The target is the valyl-tRNA synthetase modifier from Legionella.

Target sequence: MDKKMATKLAVLCSALFVTGMCFSSQIDKEAISRRCDNVYNTLDRMFEEQKHEPCAYDVQYAGWVMQGAAALVRSERYPTALKNLRIAGGNLIRVYSKAQECAYFSPKVKSSLDEISLLINELENNSN

Starting antibody Fv, numbered sequentially along each chain: VH: QVELVQSGAEVKKPGESLKISCKGSGYNFTQYWLGWVRQAPGKGLEWMGEIYLSQNIMEYSPSFQGQVTISADKSISTAYLQWSSLKASDTAMYYCARESRRPRPPEYWGQGTLVTVSS VL: DIALTQPASVSGSPGQSITISCTGTSSDDGGIPFSSWYQQHPGKAPKLMIYEDNRRSSGVSNRFSGSKSGNTASLTISGLQAEDEADYYCSSRNRADFIAVFGGGTKLTVL

Structure prediction before any mutation:
Amino acid sequence: MDKKMATKLAVLCSALFVTGMCFSSQIDKEAISRRCDNVYNTLDRMFEEQKHEPCAYDVQYAGWVMQGAAALVRSERYPTALKNLRIAGGNLIRVYSKAQECAYFSPKVKSSLDEISLLINELENNSN
Amino acid sequence: QVELVQSGAEVKKPGESLKISCKGSGYNFTQYWLGWVRQAPGKGLEWMGEIYLSQNIMEYSPSFQGQVTISADKSISTAYLQWSSLKASDTAMYYCARESRRPRPPEYWGQGTLVTVSS
Amino acid sequence: DIALTQPASVSGSPGQSITISCTGTSSDDGGIPFSSWYQQHPGKAPKLMIYEDNRRSSGVSNRFSGSKSGNTASLTISGLQAEDEADYYCSSRNRADFIAVFGGGTKLTVL
């Protein structure tokens, strides 16, 4: 019974994989949405702990934009989600590059910025 | 210091093209968002869209997507709003506006460009 | 797609306090992110009064205050003066895609 069910699922996935539907829409959507929310949580904690430091609002805004990206990915609105990722990335690039003005946050946003760059690449590569 | 100077008033006929401009000075043009706002006579303010050259981002409000083109020439610190075919309903005051820093909304506004489209 | 609903008009007498509301309506379940308020006198460009829900723009009188609770932003003008007579617009962004939007505007009359 289980072997026949597994075989049917494997054949169905193979057919949907040829059309590109089996792998990309389910697995990428859930993982990408969760990673966007994780970036939001990281940036939100970072803001809340030091919200009086210069550039704190740039970090908070990037966090909210990432939270929006997660929702857009869950709704399969990928072009709009990609725009959000670029907007959040742009804010964090500005914070990162302004080491003097944004002295507290500049070194701390690097890991979030790297993750956003990976997310952009994954959406662009999987939107075929 | 920060200053946005818009091109002069326009009187046009339906079907004509038009490109109006907004020149920024007193700041690094590519590092700030610049948006366009429409106000029809006796009506409210409407966001049309915005541009951010540092990240090559353009965003349009849904009702203006495909209706206008927002562009810029960073070498002369100038943004543009362009129509390929004007309609009488495009008669309005058009403002450009610059954000100080995200997430802050625009606080620097141009003087406005009145566009009149009539037969 | 968010819509910001404001009353069409409000009025008050000199010295009174008035409040203008701005309520978001959306199919999304979130509240409005950062709200802002603009004042516009006839023939003039809009002037930013309040940003980030409750922060006053530079040079704005402390008679102007802003607040937000969930989906509703409020502008309160205390000690109403004749020069406060103007149109007032709230602005915010769609919670998901962060595209900007204005409310329909409120005409304030000082009687």
């Amino acid at each position: 019974m289980d072997k026949k069910m597994a075989t049917k699922l494997a054949v169905l996935c193979s057919a949907l994989f040829v059309t590109g539907m089996c792998f990309s829409s389910q697995i990428d959507k859930e993982a990408i949405s969760r990673r966007c929310d994780n970036v939001y949580n990281t940036l939100d904690r970072m803001f809340e702990e030091q919200k009086h430091e210069p550039c704190a609002y740039d970090v908070q805004y990037a966090g909210w934009v990432m939270q929006g990206a997660a929702a857009l990915v869950r709704s399969e609105r990928y072009p709009t989600a990609l725009k959000n990722l670029r907007i959040a990335g742009g804010n964090l690039i500005r914070v990162y590059s302004k080491a003097q003005e944004c002295a507290y946050f500049s070194p701390k946003v690097k890991s979030s910025l790297d993750e956003i760059s990976l997310l952009i690449n994954e959406l662009e590569n999987n939107s075929n | 210091q920060v200053e946005l100077v818009q091109s002069g008033a326009e009187v046009k006929k339906p079907g004509e093209s038009l490109k109006i401009s907004c020149k920024g000075s007193g700041y690094n043009f590519t590092q700030y968002w610049l948006g366009w706002v429409r106000q029809a006579p006796g009506k409210g303010l409407e966001w049309m869209g915005e541009i951010y050259l540092s990240q090559n981002i353009m965003e349009y409000s849904p009702s203006f997507q495909g209706q206008v083109t927002i562009s810029a020439d960073k070498s002369i610190s100038t943004a543009y709003l362009q129509w390929s075919s004007l309609k009488a309903s495009d008669t309005a005051m058009y403002y450009c506006a610059r954000e100080s820093r995200r997430p802050r909304p625009p606080e620097y506004w141009g003087q406005g460009t009145l566009v009149t489209v009539s037969s | 797609d968010i819509a910001l609903t404001q009353p069409a008009s409000v009025s008050g007498s000199p010295g009174q306090s008035i409040t203008i509301s701005c309520t978001g309506t959306s199919s999304d379940d979130g509240g409005i992110p950062f709200s802002s308020w603009y004042q516009q006198h006839p023939g003039k460009a809009p002037k930013l009064m309040i940003y980030e829900d409750n922060r006053r723009s530079s040079g704005v009188s402390n008679r102007f205050s802003g607040s937000k609770s969930g989906n509703t932003a409020s502008l309160t003008i205390s000690g109403l003066q004749a020069e406060d007579e103007a149109d007032y617009y709230c602005s915010s962004r769609n919670r998901a895609d962060f595209i900007a939007v204005f409310g329909g505007g409120t005409k304030l009359t000082v009687l």

All structures and effects described here are computed predictions, and real binding may differ.

Problem: Light A96 touches target L72, and light F98 rests against target Y61, W64 and V65. Is it true that light A96->I with light F98->A would leave predicted binding unaffected?

Solution: No, predicted binding rises, and this candidate becomes the current lead. Light I96 keeps the L72 contact and a backbone hydrogen bond to target N84. Light A98 reaches only target W64, now also touched by light R93, while light D97 loses its salt bridge to target R77. Isoleucine's larger nonpolar surface may outweigh the losses, though this pair alone cannot assign credit.

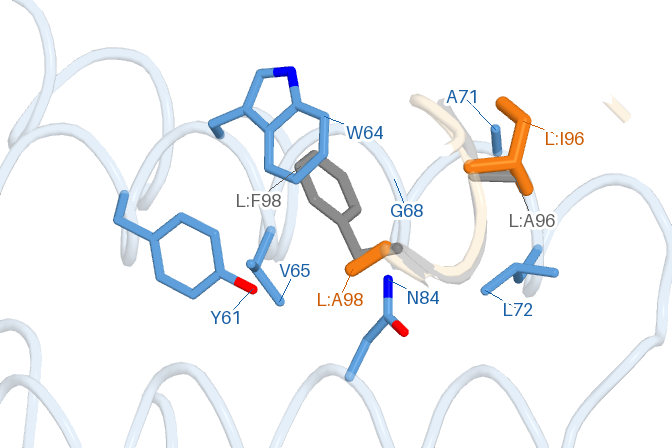
Light A96->I and F98->A near target Y61, W64, V65 and L72, with old side chains gray, new ones orange and target residues blue. In every panel, a dashed line is a polar contact in that particular model; the text goes by what most predictions agree on, which may be fewer bonds.

Problem: Heavy R102 hydrogen-bonds to target Y61, and heavy P103 lies against target Y57 and Y61. Gain, loss or no change from heavy R102->W with heavy P103->R?

Solution: A large predicted loss. The antibody can no longer be placed reliably, so no new contacts explain it. Removing a hydrogen bond and a loop-stiffening proline while adding bulk may disrupt CDR-H3.

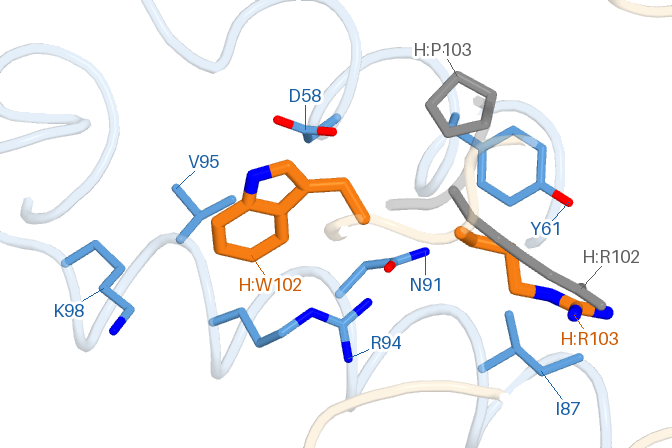
Heavy R102->W and P103->R near target D58, Y61, N91 and R94.

Problem: Heavy Q31, in CDR-H1, has no lasting contact with the target. Does heavy Q31->D do anything to predicted binding at all?

Solution: Not really, it is predicted to be neutral and is not kept. The aspartate finds no steady partner either.

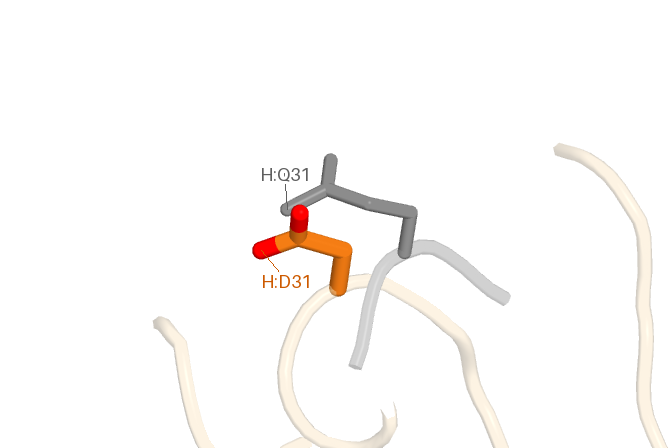
Heavy Q31->D, with no target residue close enough to draw.

Problem: Light P33, in CDR-L1, touches target W64, while heavy Q31 remains unengaged. Is it true that light P33->F with heavy Q31->D would leave predicted binding unaffected?

Solution: Yes, predicted binding is essentially unaffected, and the current lead stays. Light F33 reaches target Y61 as well as W64, and heavy D31 stays free. However, light F34 loses target Y61 and light R93 loses target W64, so the new ring may simply trade contacts with nearby residues.

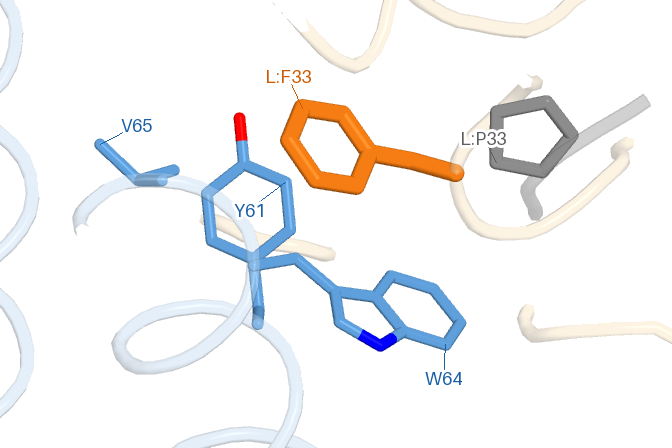
Light P33->F beside target Y61, W64 and V65.

Problem: Heavy N28, in CDR-H1, makes no consistent target contact. Gain, loss or no change from heavy N28->D?

Solution: No real change is predicted, and the substitution is set aside. The added negative charge has no steady partner in this pose.

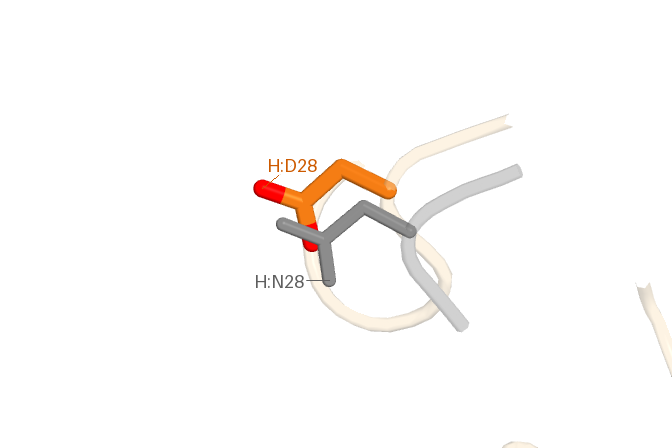
Heavy N28->D, with no target residue within drawing range.

Problem: Light A98, in CDR-L3, touches only target W64. Does light A98->F do anything to predicted binding at all?

Solution: Yes, it greatly strengthens predicted binding, and this candidate becomes the current lead. The ring spans target Y61, W64 and V65, an aromatic, nonpolar patch that alanine is probably too small to cover. Heavy R102 gains a backbone hydrogen bond with target R94, while light F34 leaves target Q60 and light R93 leaves target W64. Only light A96->I now separates this design from the start, so it earns the credit for the first gain.

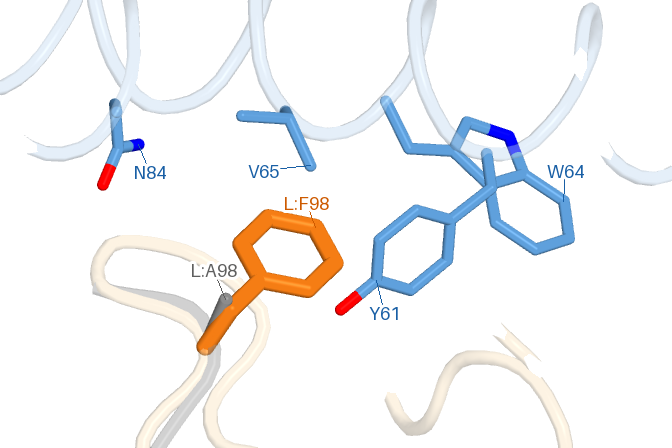
Light A98->F beside target Y61, W64, V65 and N84.

Problem: Light R95, in CDR-L3, lies against target W64 and hydrogen-bonds to target Q67. Is it true that light R95->F would leave predicted binding unaffected?

Solution: No, predicted binding drops sharply, and no dependable pose emerges. Phenylalanine could in principle lie against tryptophan, but it lacks arginine's charged, hydrogen-bonding tip, which probably matters here.

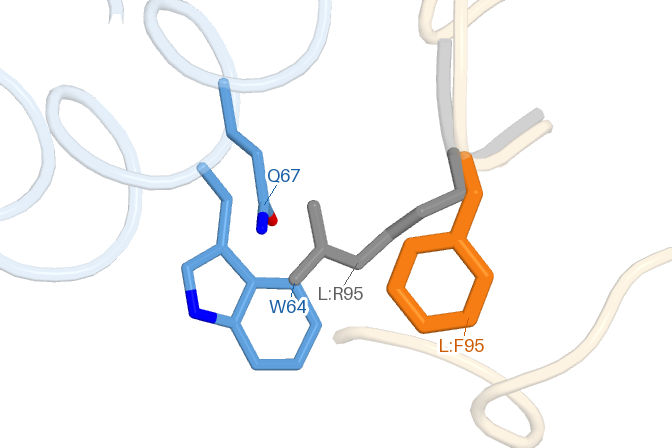
Light R95->F beside target W64 and Q67.

Problem: Light R55, in CDR-L2, leans on target Y57. Gain, loss or no change from light R55->K?

Solution: Essentially no change is predicted, so arginine stays. Lysine, also long and positive, keeps the Y57 contact. The backbone hydrogen bond between heavy R102 and target R94 disappears at little apparent cost.

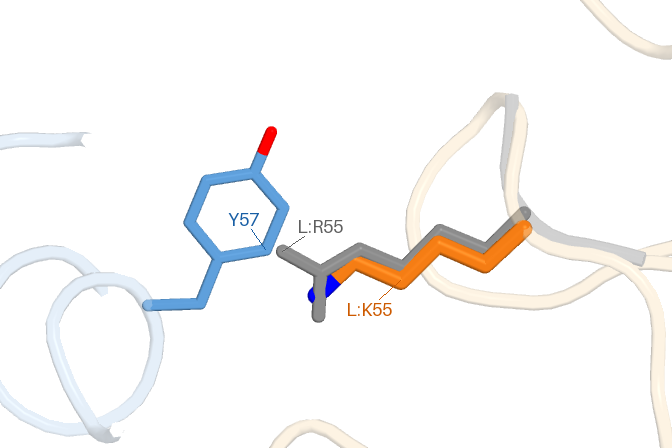
Light R55->K beside target Y57.

Problem: Heavy P103, in CDR-H3, sits against target Y57 and Y61. Does heavy P103->S do anything to predicted binding at all?

Solution: Yes, it weakens predicted binding. Serine retains only Y61, and target R94 loses both its packing with heavy R101 and its backbone hydrogen bond with heavy R102. Proline probably offers the tyrosines a nonpolar face while holding the loop in shape.

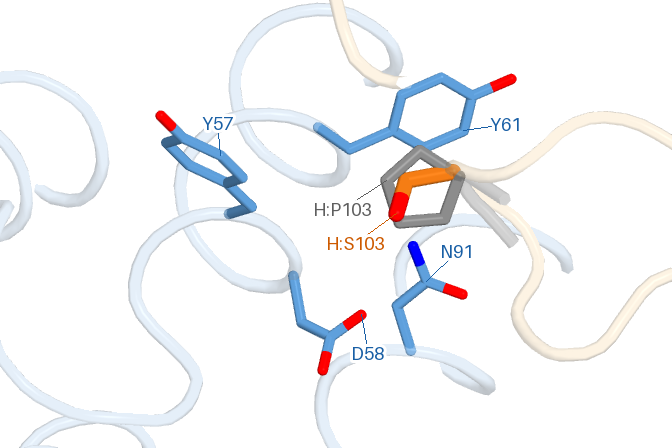
Heavy P103->S near target Y57, D58, Y61 and N91.

Problem: Light I96 fits against target A71 and L72, with a backbone hydrogen bond to target N84. Is it true that light I96->L would leave predicted binding unaffected?

Solution: No, predicted binding falls steeply. Leucine keeps the N84 bond but loses both nonpolar contacts, and heavy R102 loses its backbone bond with target R94. The two side chains are the same size, so isoleucine's branching nearer the backbone probably fits this helix better.

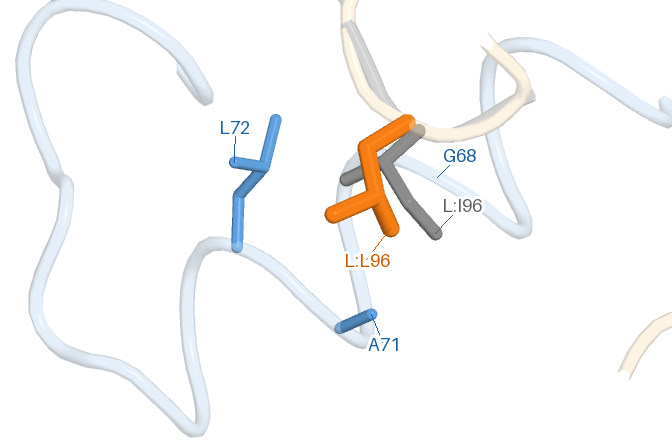
Light I96->L beside target G68, A71 and L72.

Problem: Heavy R101 forms salt bridges with target D58 and E101 and touches the like-charged target R94. Heavy P103 meets target Y57 and Y61. Light P33 and R95 touch target W64, the latter also bonding to target Q67. Gain, loss or no change from combining heavy R101->Q, heavy P103->K, light P33->Y and light R95->M?

Solution: A large predicted loss, with the pose too uncertain to read. Losing the salt bridges, the Q67 bond or the prolines' rigidity could each contribute, and no single substitution can be blamed.

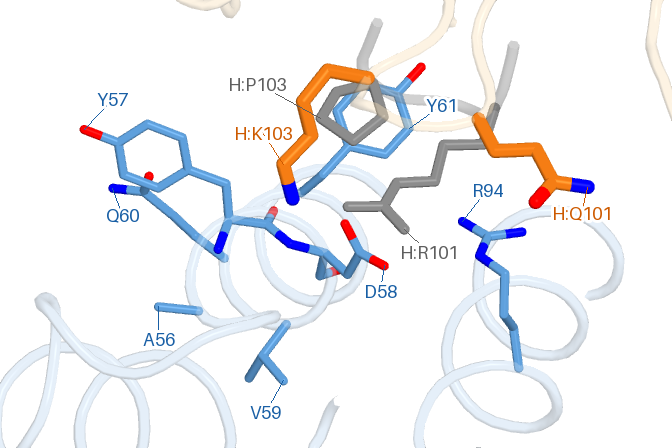
Heavy R101->Q and P103->K, laid onto the earlier design's pose, near target Y57, D58, Y61 and R94.

Problem: Light R95 engages target W64 and Q67. Does light R95->V do anything to predicted binding at all?

Solution: Yes, it greatly weakens predicted binding and leaves the antibody without a convincing placement. Both a small and a large nonpolar replacement fare poorly, suggesting that arginine's reach and polar tip count here.

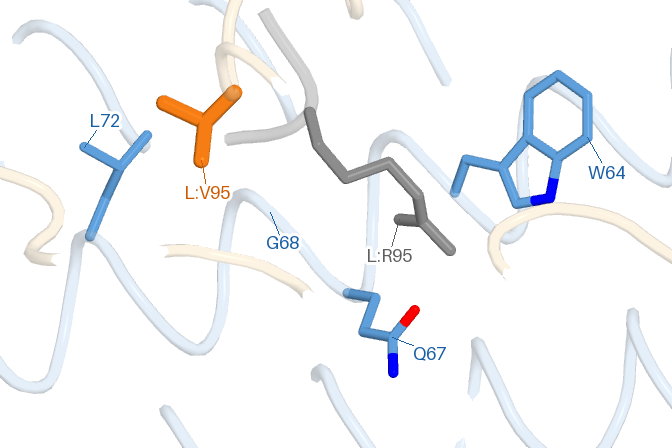
Light R95->V near target W64, Q67, G68 and L72.

Problem: Light N54 has no steady target contact, while light R95, I96 and F98 together cover target Y61, W64, V65, Q67, A71, L72 and N84. Is it true that light N54->S, R95->V, I96->L and F98->A together would leave predicted binding unaffected?

Solution: No, predicted binding drops far below that of the current lead, with no trustworthy pose. Each of the three CDR-L3 replacements is unfavorable in a single-residue comparison, which likely explains the result. The effect of light N54->S cannot be separated.

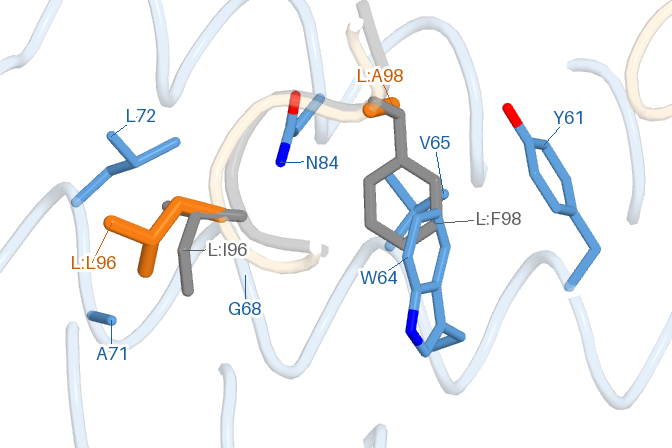
Light I96->L and F98->A near target Y61, W64, V65, A71 and L72.

Problem: Heavy N28, Q31 and Y52 have no steady target contacts, and light P33 touches target W64. Gain, loss or no change from combining heavy N28->D, heavy Q31->D, heavy Y52->M and light P33->F?

Solution: A predicted gain, and this candidate becomes the current lead. Heavy D28 forms a salt bridge with target K98, and heavy D31 pairs with target R94 and K98 despite the nearby negative target E101. Heavy M52, in CDR-H2, settles against target I87 and G90, while light F33 covers target Y61 and W64.

Elsewhere, heavy Q55 reaches target I93, heavy R102 hydrogen-bonds to target Y61, and light D28 pairs with target R77. Heavy R101 gives up target D58, heavy R102 its backbone bond with target R94, and light F34 its contact with target Y57.

The aspartates and light F33 are neutral in an earlier lead, so flexible methionine may let the heavy chain settle where the charges can pair. That remains an inference, since heavy Y52->M is not tested alone.

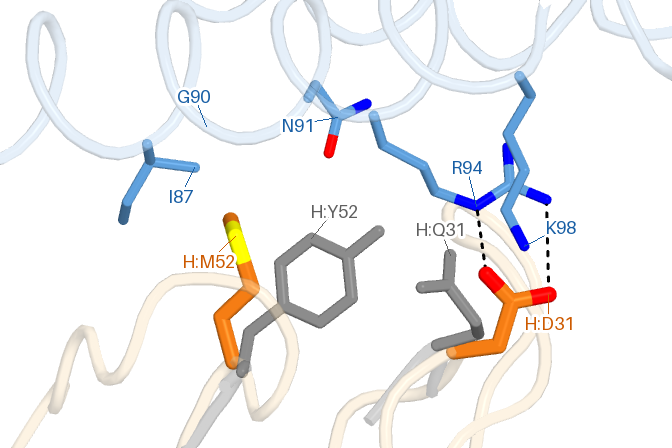
Heavy Q31->D and Y52->M near target I87, G90, R94 and K98, with the earlier binder laid onto this candidate's pose.

Problem: Heavy M52 touches target I87 and G90, and heavy I57 touches target R86. Does heavy M52->V with heavy I57->L do anything to predicted binding at all?

Solution: Yes, the pair weakens predicted binding. Heavy V52 makes no steady contact, and heavy L57 shifts to target I87. Heavy D28 loses its salt bridge to target K98, heavy Q55 its contact with target I93, and heavy R102 its hydrogen bond to target Y61. Valine may be too short to reach the helix, although leucine could share the blame.

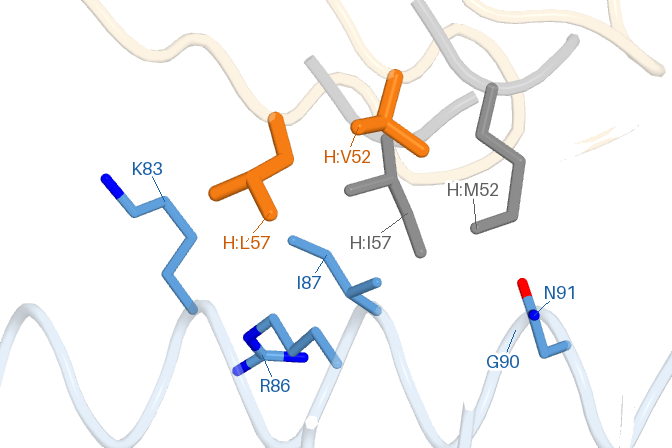
Heavy M52->V and I57->L near target K83, R86, I87 and G90.

The best design overall carries heavy N28->D, Q31->D and Y52->M with light P33->F and A96->I. It has a confidently modelled interface and is predicted to bind far better than the start.

Final sequence: VH: QVELVQSGAEVKKPGESLKISCKGSGYDFTDYWLGWVRQAPGKGLEWMGEIMLSQNIMEYSPSFQGQVTISADKSISTAYLQWSSLKASDTAMYYCARESRRPRPPEYWGQGTLVTVSS VL: DIALTQPASVSGSPGQSITISCTGTSSDDGGIFFSSWYQQHPGKAPKLMIYEDNRRSSGVSNRFSGSKSGNTASLTISGLQAEDEADYYCSSRNRIDFIAVFGGGTKLTVL

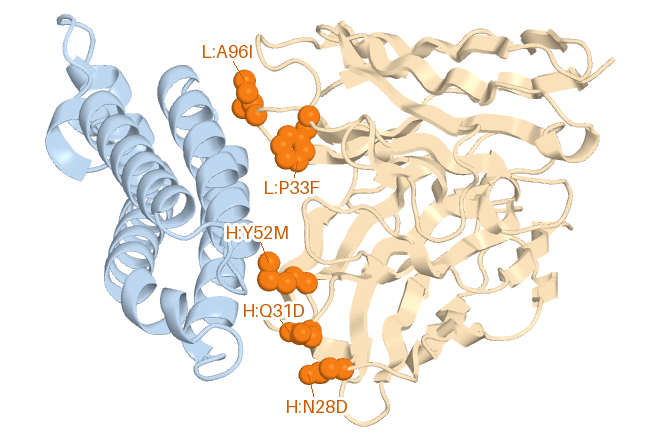
The whole final complex, with the target pale blue, the binder pale orange and side chains that differ from the start as orange spheres.

The predictions favor a binder anchored by CDR-L3: arginine at light 95 for target W64 and Q67, isoleucine at light 96 for target A71 and L72, and phenylalanine at light 98 across target Y61, W64 and V65. In CDR-H3 they favor proline at heavy 103 against target Y61, with less direct support for the arginines at heavy 101 and 102. As a group, they also favor aspartates at heavy 28 and 31 facing the positive patch of target R94 and K98, methionine at heavy 52 against target I87 and G90, and phenylalanine at light 33. Light 55 tolerates lysine as well as arginine. The choices they disfavor are nonpolar residues at light 95, leucine at light 96, alanine at light 98, serine at heavy 103, and valine at heavy 52 paired with leucine at heavy 57.